# Mutations in a minibinder against Arabidopsis ubiquitin carboxyl-terminal hydrolase 3

The target is ubiquitin carboxyl-terminal hydrolase 3 from Arabidopsis thaliana.

Target sequence: MATASESSSSKRWLPLESNPDVMNQYLWGLGLAPDEAECNDVYGLDDELLEMVPKPVLAVLFLYPITKKSEEERIEQDKEIKEKVHSDKVYFMKQTVGNACGTIGLLHAIGNITSEIKLSDGSFLDRFFKSTANMTPMERAKFLENDSQIEDAHSVAVIAGDTPASEDADTHFICLACVEGELYELDGRKAGPISHGASSPATLLKDATKVIKKMIEKNPGSLNFNLIAISKRT

Starting binder: MLSRRERRKEKRREEAAEALRVVEGMVRRVAAEEGASEEELQYWLRVVREQYLYRPRRDRLFPASSYEALIALLRELRAAR

This is the structural model for those sequences.
Amino acid sequence: MATASESSSSKRWLPLESNPDVMNQYLWGLGLAPDEAECNDVYGLDDELLEMVPKPVLAVLFLYPITKKSEEERIEQDKEIKEKVHSDKVYFMKQTVGNACGTIGLLHAIGNITSEIKLSDGSFLDRFFKSTANMTPMERAKFLENDSQIEDAHSVAVIAGDTPASEDADTHFICLACVEGELYELDGRKAGPISHGASSPATLLKDATKVIKKMIEKNPGSLNFNLIAISKRT
Amino acid sequence: MLSRRERRKEKRREEAAEALRVVEGMVRRVAAEEGASEEELQYWLRVVREQYLYRPRRDRLFPASSYEALIALLRELRAAR
């Protein structure tokens, strides 16, 4: 009976700001070398704005407001998600810590691009992905929840932003990543990864924007969204 | 002399300004298609500039900058006037 622990974490962090410079410093401190990858803002969804994003894009982080409508959609999607994540090639983890979604979004991104980037040997990220490689999504959530190093690093990243954080944040981070030719939506508040069909590393950013446009269209009255791309550096 | 941190902030501001110029071009195209007056166009441009340049990140309301989303936003602003 693991269901009670899945739904009842009392631990709550302050939320990360959607800020690529904060996210870069955070990831670099956790073991992503500065010359491997970087976060950048995506300023819009049309081709001219997408062209400003450094290429290749390895993953995308999407911030959206939690509303009655977006929560109804999430609950409906969960009815359709089959539980099959542990042995899947997609790295996925659940969220049990309130407001941890920025960190979890970044862990989803890095965890699914380890073949494209090098993590510093013995770093937090190196050890975290090795330790959690064969865990279920919920076991990964509990492993993260019990790690004081990541909690402290998250707290430092929170205060590095341009604005004060509040525990009452009503926004949520998710990750969009291409894994084995498919675009996956990775959201620790959902039962598992969601495939959005065929994709490739070369088309990831455009394919992700198609998903994002649909999410925006399904939630009229929700006007505030933010998008960050993680790009490989050369 | 700017520090490395200050140079990064300046570069981000330059990126936002370049993105804003692209978005302003899209606003002008929508205004032409929607028959907006010059006064209405200047109001729309002011709203978009505020969204891109002046709001703090945690409080920012960024309308999606697709052409379709801009049309929807600008029609809402027109109705609210």
């Amino acid at each position: 009976m693991a269901t009670a622990s899945e739904s009842s974490s009392s631990k709550r962090w302050l939320p990360l700001e959607s800020n690529p410079d904060v996210m870069n410093q955070y990831l670099w401190g956790l073991g992503l070398a500065p010359d491997e990858a970087e976060c950048n803002d995506v300023y819009g969804l049309d081709d001219e704005l997408l062209e400003m994003v450094p290429k290749p894009v390895l993953a995308v982080l999407f911030l959206y407001p939690i509303t009655k409508k977006s929560e109804e959609e999430r609950i409906e999607q969960d009815k359709e998600i089959k539980e099959k994540v542990h042995s899947d090639k997609v790295y996925f983890m659940k969220q049990t810590v309130g407001n941890a979604c920025g960190t979890i979004g970044l862990l989803h991104a890095i965890g699914n691009i380890t073949s494209e980037i090098k993590l510093s040997d013995g770093s937090f990220l190196d050890r975290f992905f090795k330790s959690t490689a064969n865990m279920t999504p919920m076991e990964r959530a509990k492993f993260l929840e019990n790690d004081s190093q990541i909690e402290d690093a998250h707290s430092v990243a929170v205060i590095a932003g341009d604005t004060p954080a509040s525990e009452d944040a009503d926004t949520h981070f998710i990750c969009l990543a291409c894994v084995e030719g498919e675009l996956y939506e990775l959201d620790g508040r959902k039962a598992g990864p969601i495939s959005h069909g065929a994709s490739s590393p070369a088309t990831l950013l455009k394919d992700a924007t198609k998903v994002i446009k649909k999410m925006i269209e399904k939630n009229p009255g929700s006007l505030n969204f933010n998008l960050i791309a993680i790009s490989k550096r050369t | 002399m700017l520090s490395r941190r200050e140079r990064r902030k300046e570069k981000r501001r330059e990126e936002a300004a370049e993105a804003l110029r692209v978005v302003e071009g899209m606003v002008r195209r929508v205004a032409a298609e929607e028959g907006a007056s010059e006064e209405e166009l200047q109001y729309w441009l002011r709203v978009v500039r505020e969204q891109y340049l002046y709001r703090p990140r945690r409080d920012r309301l960024f309308p999606a900058s697709s052409y379709e989303a801009l049309i929807a936003l600008l029609r809402e602003l027109r109705a609210a006037r």

All structures and effects here come from comparing predicted complexes, and none is measured.

## Helix 1, helix 2 and the following loop

What do R58H in the binder's helix 2 and P63T in the following loop do together? Predicted binding stays about the same, so the starting design remains the template, the best design so far. H58 gives up arginine's salt bridge with target E17 and hydrogen-bonds to target N19 and D162, while T63 pairs its backbone with target G44 and F225. The binder shifts, apparently trading one set of contacts for an equivalent one.

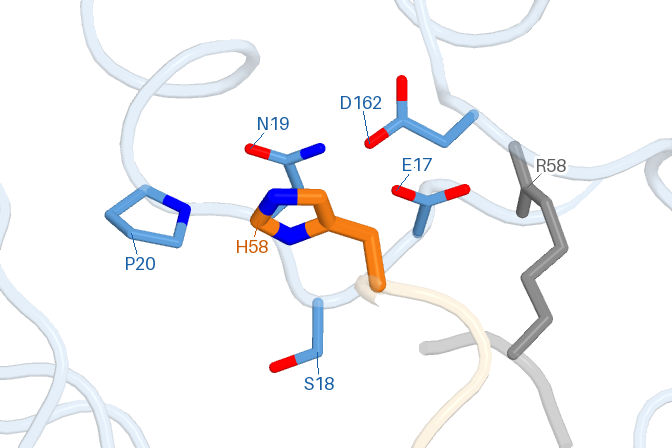
R58H near target E17, N19 and D162, with the old side chain in gray, the new in orange and target residues in blue. These views use one predicted model apiece and draw its polar contacts as dashes; only those that persist from model to model count as bonds in the text.

How does A19I in helix 1 fare? This variant is a far poorer predicted binder and is dropped. Alanine's methyl group rests against target Y43 and M52, and with isoleucine the binder cannot be placed reliably. A branched side chain may not fit where the helix comes this close.

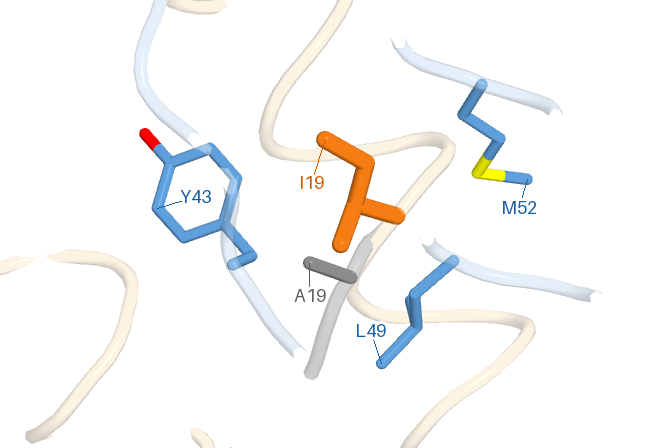
A19I with target Y43, L49 and M52.

What about V22I, a turn further along? It is computed to be slightly favorable and enters the template. Valine touches target E48 and L49, and isoleucine keeps both while reaching target M52. Its extra carbon probably covers this largely hydrophobic patch more fully.

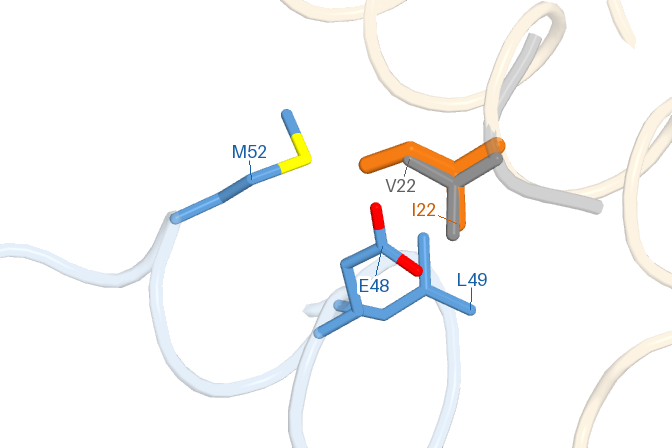
V22I beside target E48, L49 and M52.

Does pairing R55H in helix 2 with D59N in the loop matter? Affinity is expected to hold level, and the template stays. Neither residue at position 55 has a lasting contact, while N59 gains one with target L223. The binder moves, forming new salt bridges but losing the one from its K11 to target E38.

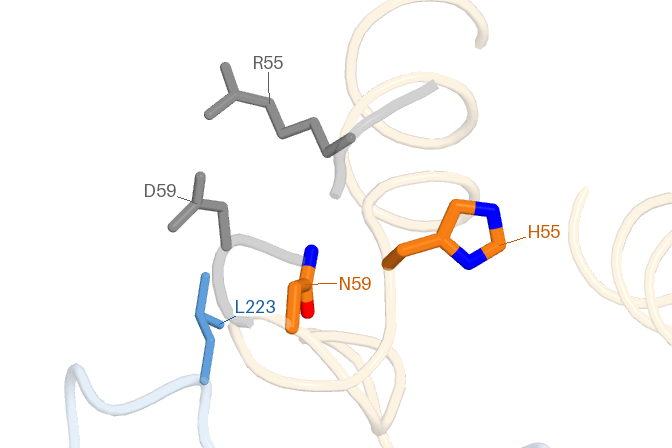
D59N and R55H with target L223.

What follows from E15Q in helix 1 and A64G in the loop? The pair is expected to reduce affinity and is set aside. E15 lies against target Y43, which Q15 only grazes. G64 adds a backbone hydrogen bond to target L45, but the binder shifts and its R12 leaves target P20 and C39. Looser packing or a more flexible loop could be responsible.

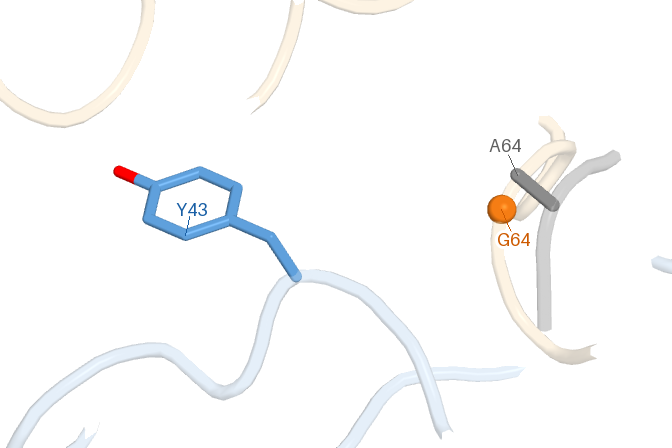
A64G with target Y43.

How does helix 2 respond to P56V with R58H? The variant is a better predicted binder and becomes the template. Proline only brushes target T163, whereas valine sits against target Y43. H58 lets go of target residues 163 to 165, and in the new orientation binder R5 and K9 form salt bridges with target D162, as binder R12 does with target D41. Covering the aromatic ring or freeing the helix of proline may help, though neither mutation is tested alone.

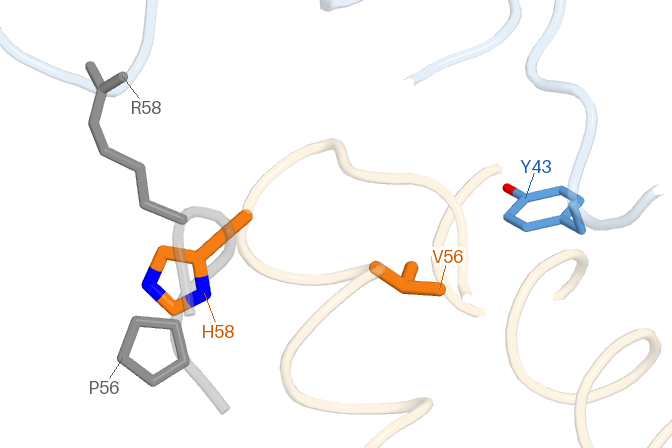
R58H and P56V with target Y43.

## Around target Y43, M52 and D162

What happens with A19Y in helix 1 and R55T in helix 2? The combination is computed to be strongly unfavorable and is not kept. Y19 adds target L49 to alanine's contacts, but binder K9 loses its salt bridge. T55 still touches target L223 without arginine's hydrogen bond to that backbone. Crowding at position 19 would fit the A19I result, although R55T may contribute.

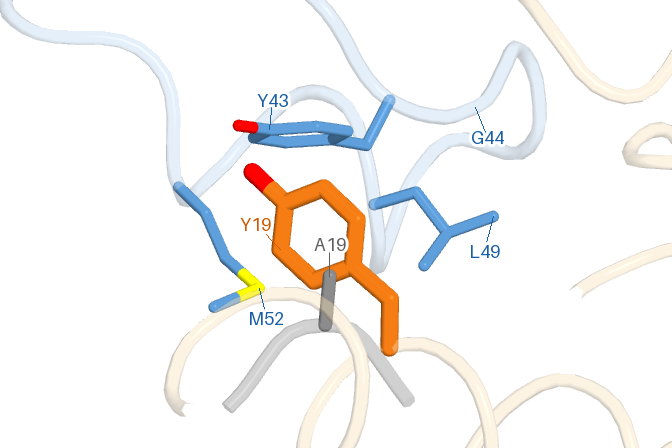
A19Y among target Y43, G44, L49 and M52.

And A19W with I22N, both in helix 1? A large drop in affinity is expected, so the template stands. Both original residues meet target M52, and the variant has no dependable docking position. Tryptophan probably overfills a tight space, while asparagine brings a polar amide to a hydrophobic patch.

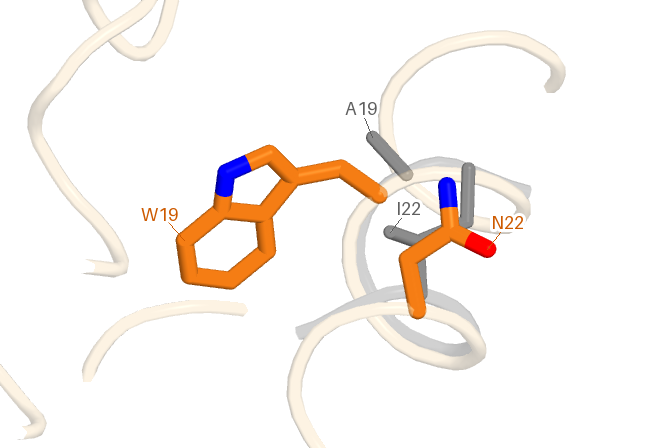
I22N and A19W, with no target residue near enough to draw.

What is the effect of E15K in helix 1 with D59N in the loop? They are expected to enhance affinity slightly, and both are carried forward. E15 sits near target D41 and D59 near target E17, so each mutation plausibly relieves repulsion between acids. K15 keeps target Y43 and reaches M52, while N59 hydrogen-bonds to target E17. The gain cannot be assigned to either alone.

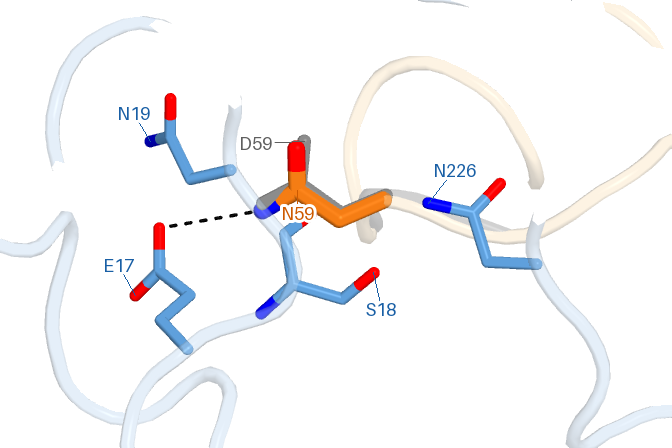
D59N with target E17, S18, N19 and N226.

Where do A19L in helix 1 and Y52V in helix 2 lead? They give a much poorer predicted binder, which is discarded. In the template, A19 fits against target Y43 and M52, and binder Y52 just skims that same tyrosine. The variant's placement is too uncertain to read contacts from, but bulk at position 19 is again a likely cause.

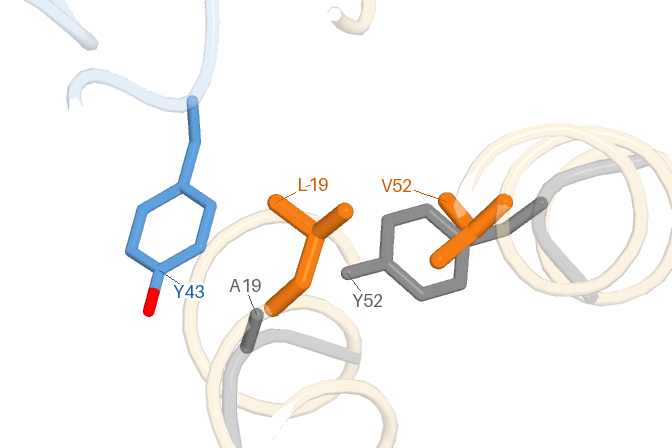
A19L and Y52V with target Y43.

How do R5S in helix 1 and R60Y in the loop compare with the template? They are computed to be unfavorable and are left out. S5 loses the salt bridge to target D162. Y60 stays against target N224 but loses the hydrogen bond to it, the contact with target L63 and the salt bridge to target D168. Removing positive charges from beside these acids may account for the decline.

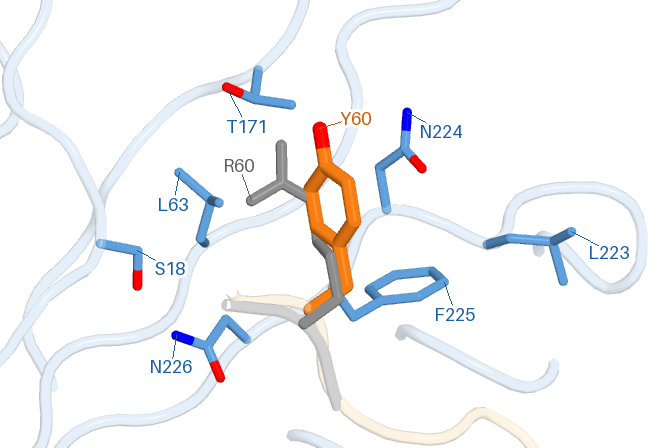
R60Y with target residues including L63, N224 and N226.

What does A19I alone do on the current template? It is expected to reduce affinity sharply, so alanine stays. Isoleucine touches target L49 as well as Y43 and M52, yet binder K9 and R12 lose their salt bridges. The larger residue seems to disturb how the rest of helix 1 sits, so an added local contact need not mean a better fit.

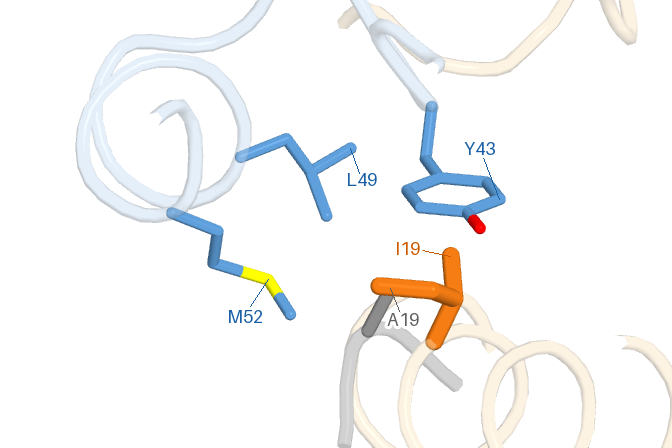
A19I next to target Y43, L49 and M52.

Do R5N and E18M in helix 1 make a difference? They are computed to be about neutral and are not adopted. M18 lies against target M52 as glutamate does. N5 loses the salt bridge to target D162, while binder R4 and R8 pick up target P34 and W28. Arginine at position 5 thus looks replaceable, which hints that R60Y is the costlier partner of R5S.

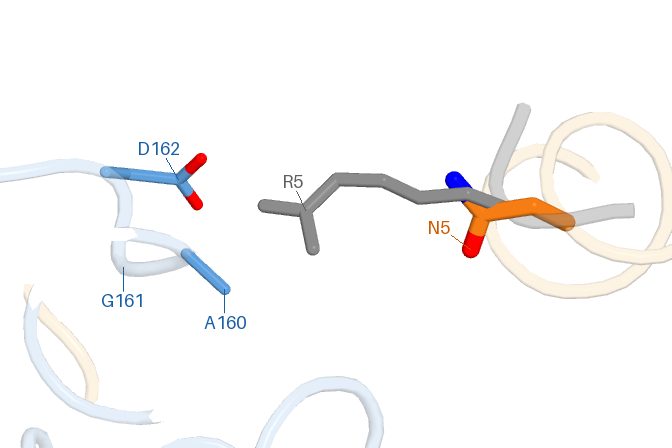
R5N with target A160, G161 and D162.

## Target residues 223 to 226 and the flanks of helix 1

What comes of R55H with the reversion H58R in helix 2? The result is a slightly better predicted binder and the new template. H55 preserves the contact with target L223. H58 has no lasting partner, whereas R58 hydrogen-bonds to target N224 and the backbone of L223. Arginine's reach may explain the gain, though the two mutations are not separated.

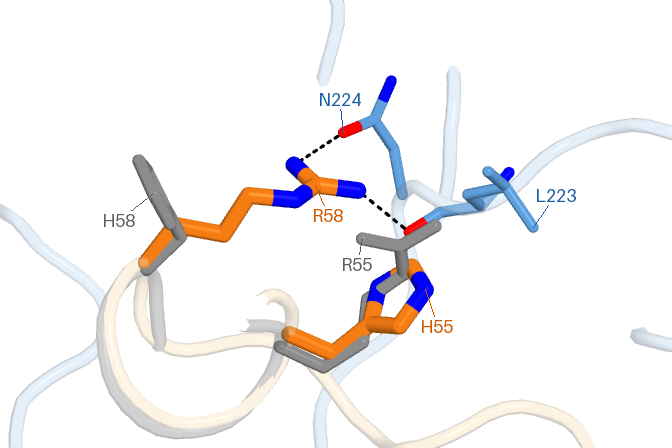
R55H and H58R beside target L223 and N224.

How about Y52T in helix 2 with L61V in the loop? This variant is computed to be highly unfavorable and is rejected. L61 rests on target L45 while its backbone hydrogen-bonds to target F225 and N226. V61 loses these contacts and lies against target L223 and N224 instead, and T52 loses a light touch on target Y43. The shorter valine may unseat the loop, but both variants lacking Y52 fare badly, so that tyrosine could matter too.

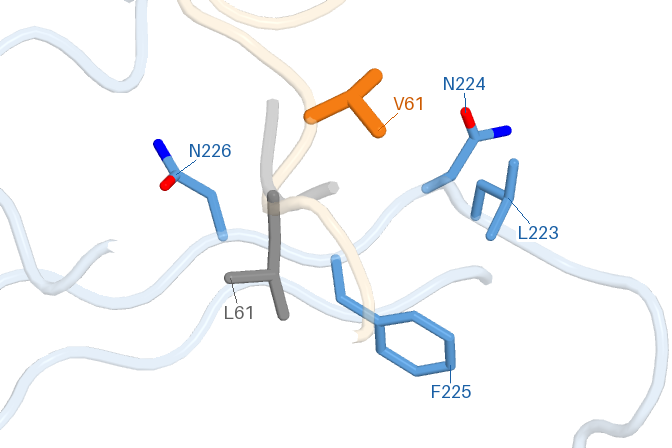
L61V with target L223, N224, F225 and N226.

Does reversing a charge in helix 1 with E14R change anything? Predicted affinity is essentially unchanged, and E14 is retained. Neither side chain engages the target consistently, which probably explains why either charge is tolerated.

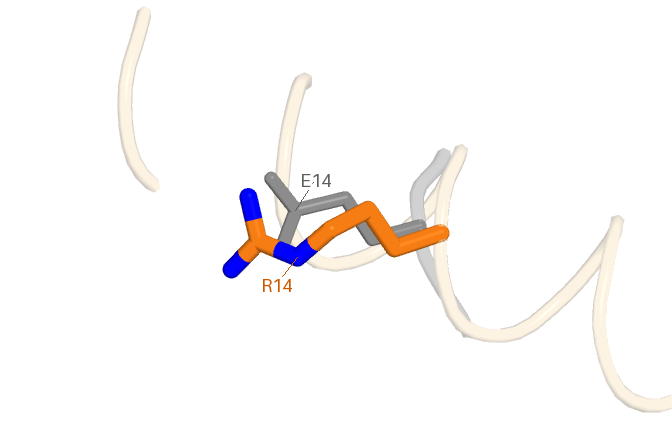
E14R, with no target residue close enough to show.

What do A16V and R29N in helix 1 bring? They give a comparable predicted binder, leaving the template as it is. V16 meets target Y43 as alanine does, and N29 forfeits the salt bridge with target E48. New contacts, including a hydrogen bond from binder Y52 to the backbone of target Y43, may offset the losses.

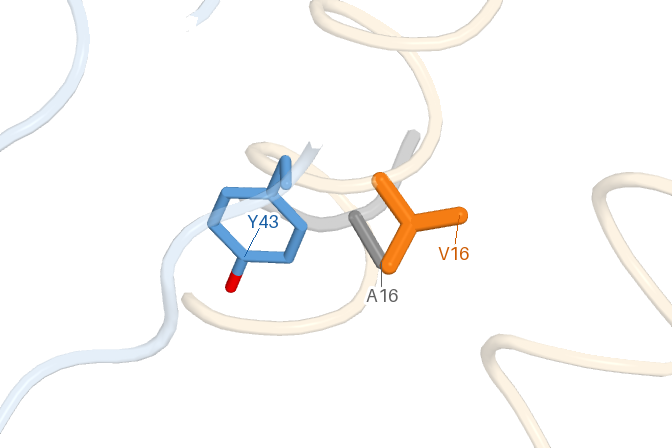
A16V beside target Y43.

## The interface as a whole

The best design carries E15K, V22I, R55H, P56V and D59N, and is a far better predicted binder than the start.

Its sequence: MLSRRERRKEKRREKAAEALRIVEGMVRRVAAEEGASEEELQYWLRVVREQYLYHVRRNRLFPASSYEALIALLRELRAAR

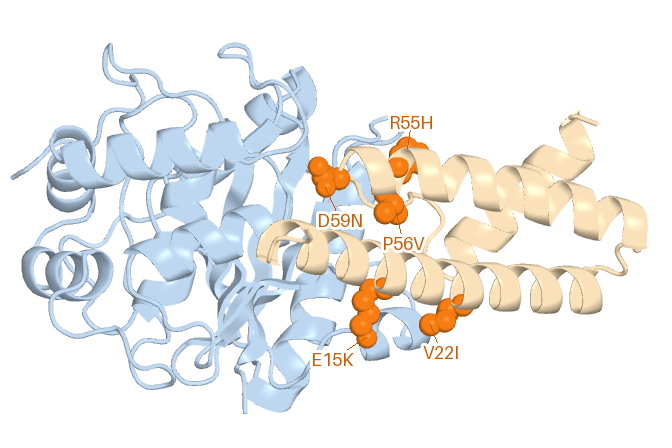
The final complex, with the target in pale blue, the binder in pale orange and side chains that differ from the start as orange spheres.

What does this target want from a binder? The predictions favor a helix lying close against target Y43, L49 and M52, with alanine at binder position 19 and a hydrophobic residue at 22, where isoleucine slightly outdoes valine. Around this patch they favor positive side chains facing acids, such as binder K9 and R12 opposite target D162 and D41. In helix 2 they favor valine at 56 and, in the final setting, arginine at 58, each tested only alongside another mutation.

The binder's loop supplies a second modelled anchor, with a neutral amide at 59 beside target E17, arginine at 60 against target N224, and leucine at 61 on target L45, its backbone bonded to target F225 and N226. Positions 5, 14, 16, 18 and 29 appear more forgiving.

The predictions argue most firmly against enlarging position 19. On the weaker evidence of paired mutations, they also favor avoiding acids at 15 and 59 and leaving Y52, R60 and L61 in place.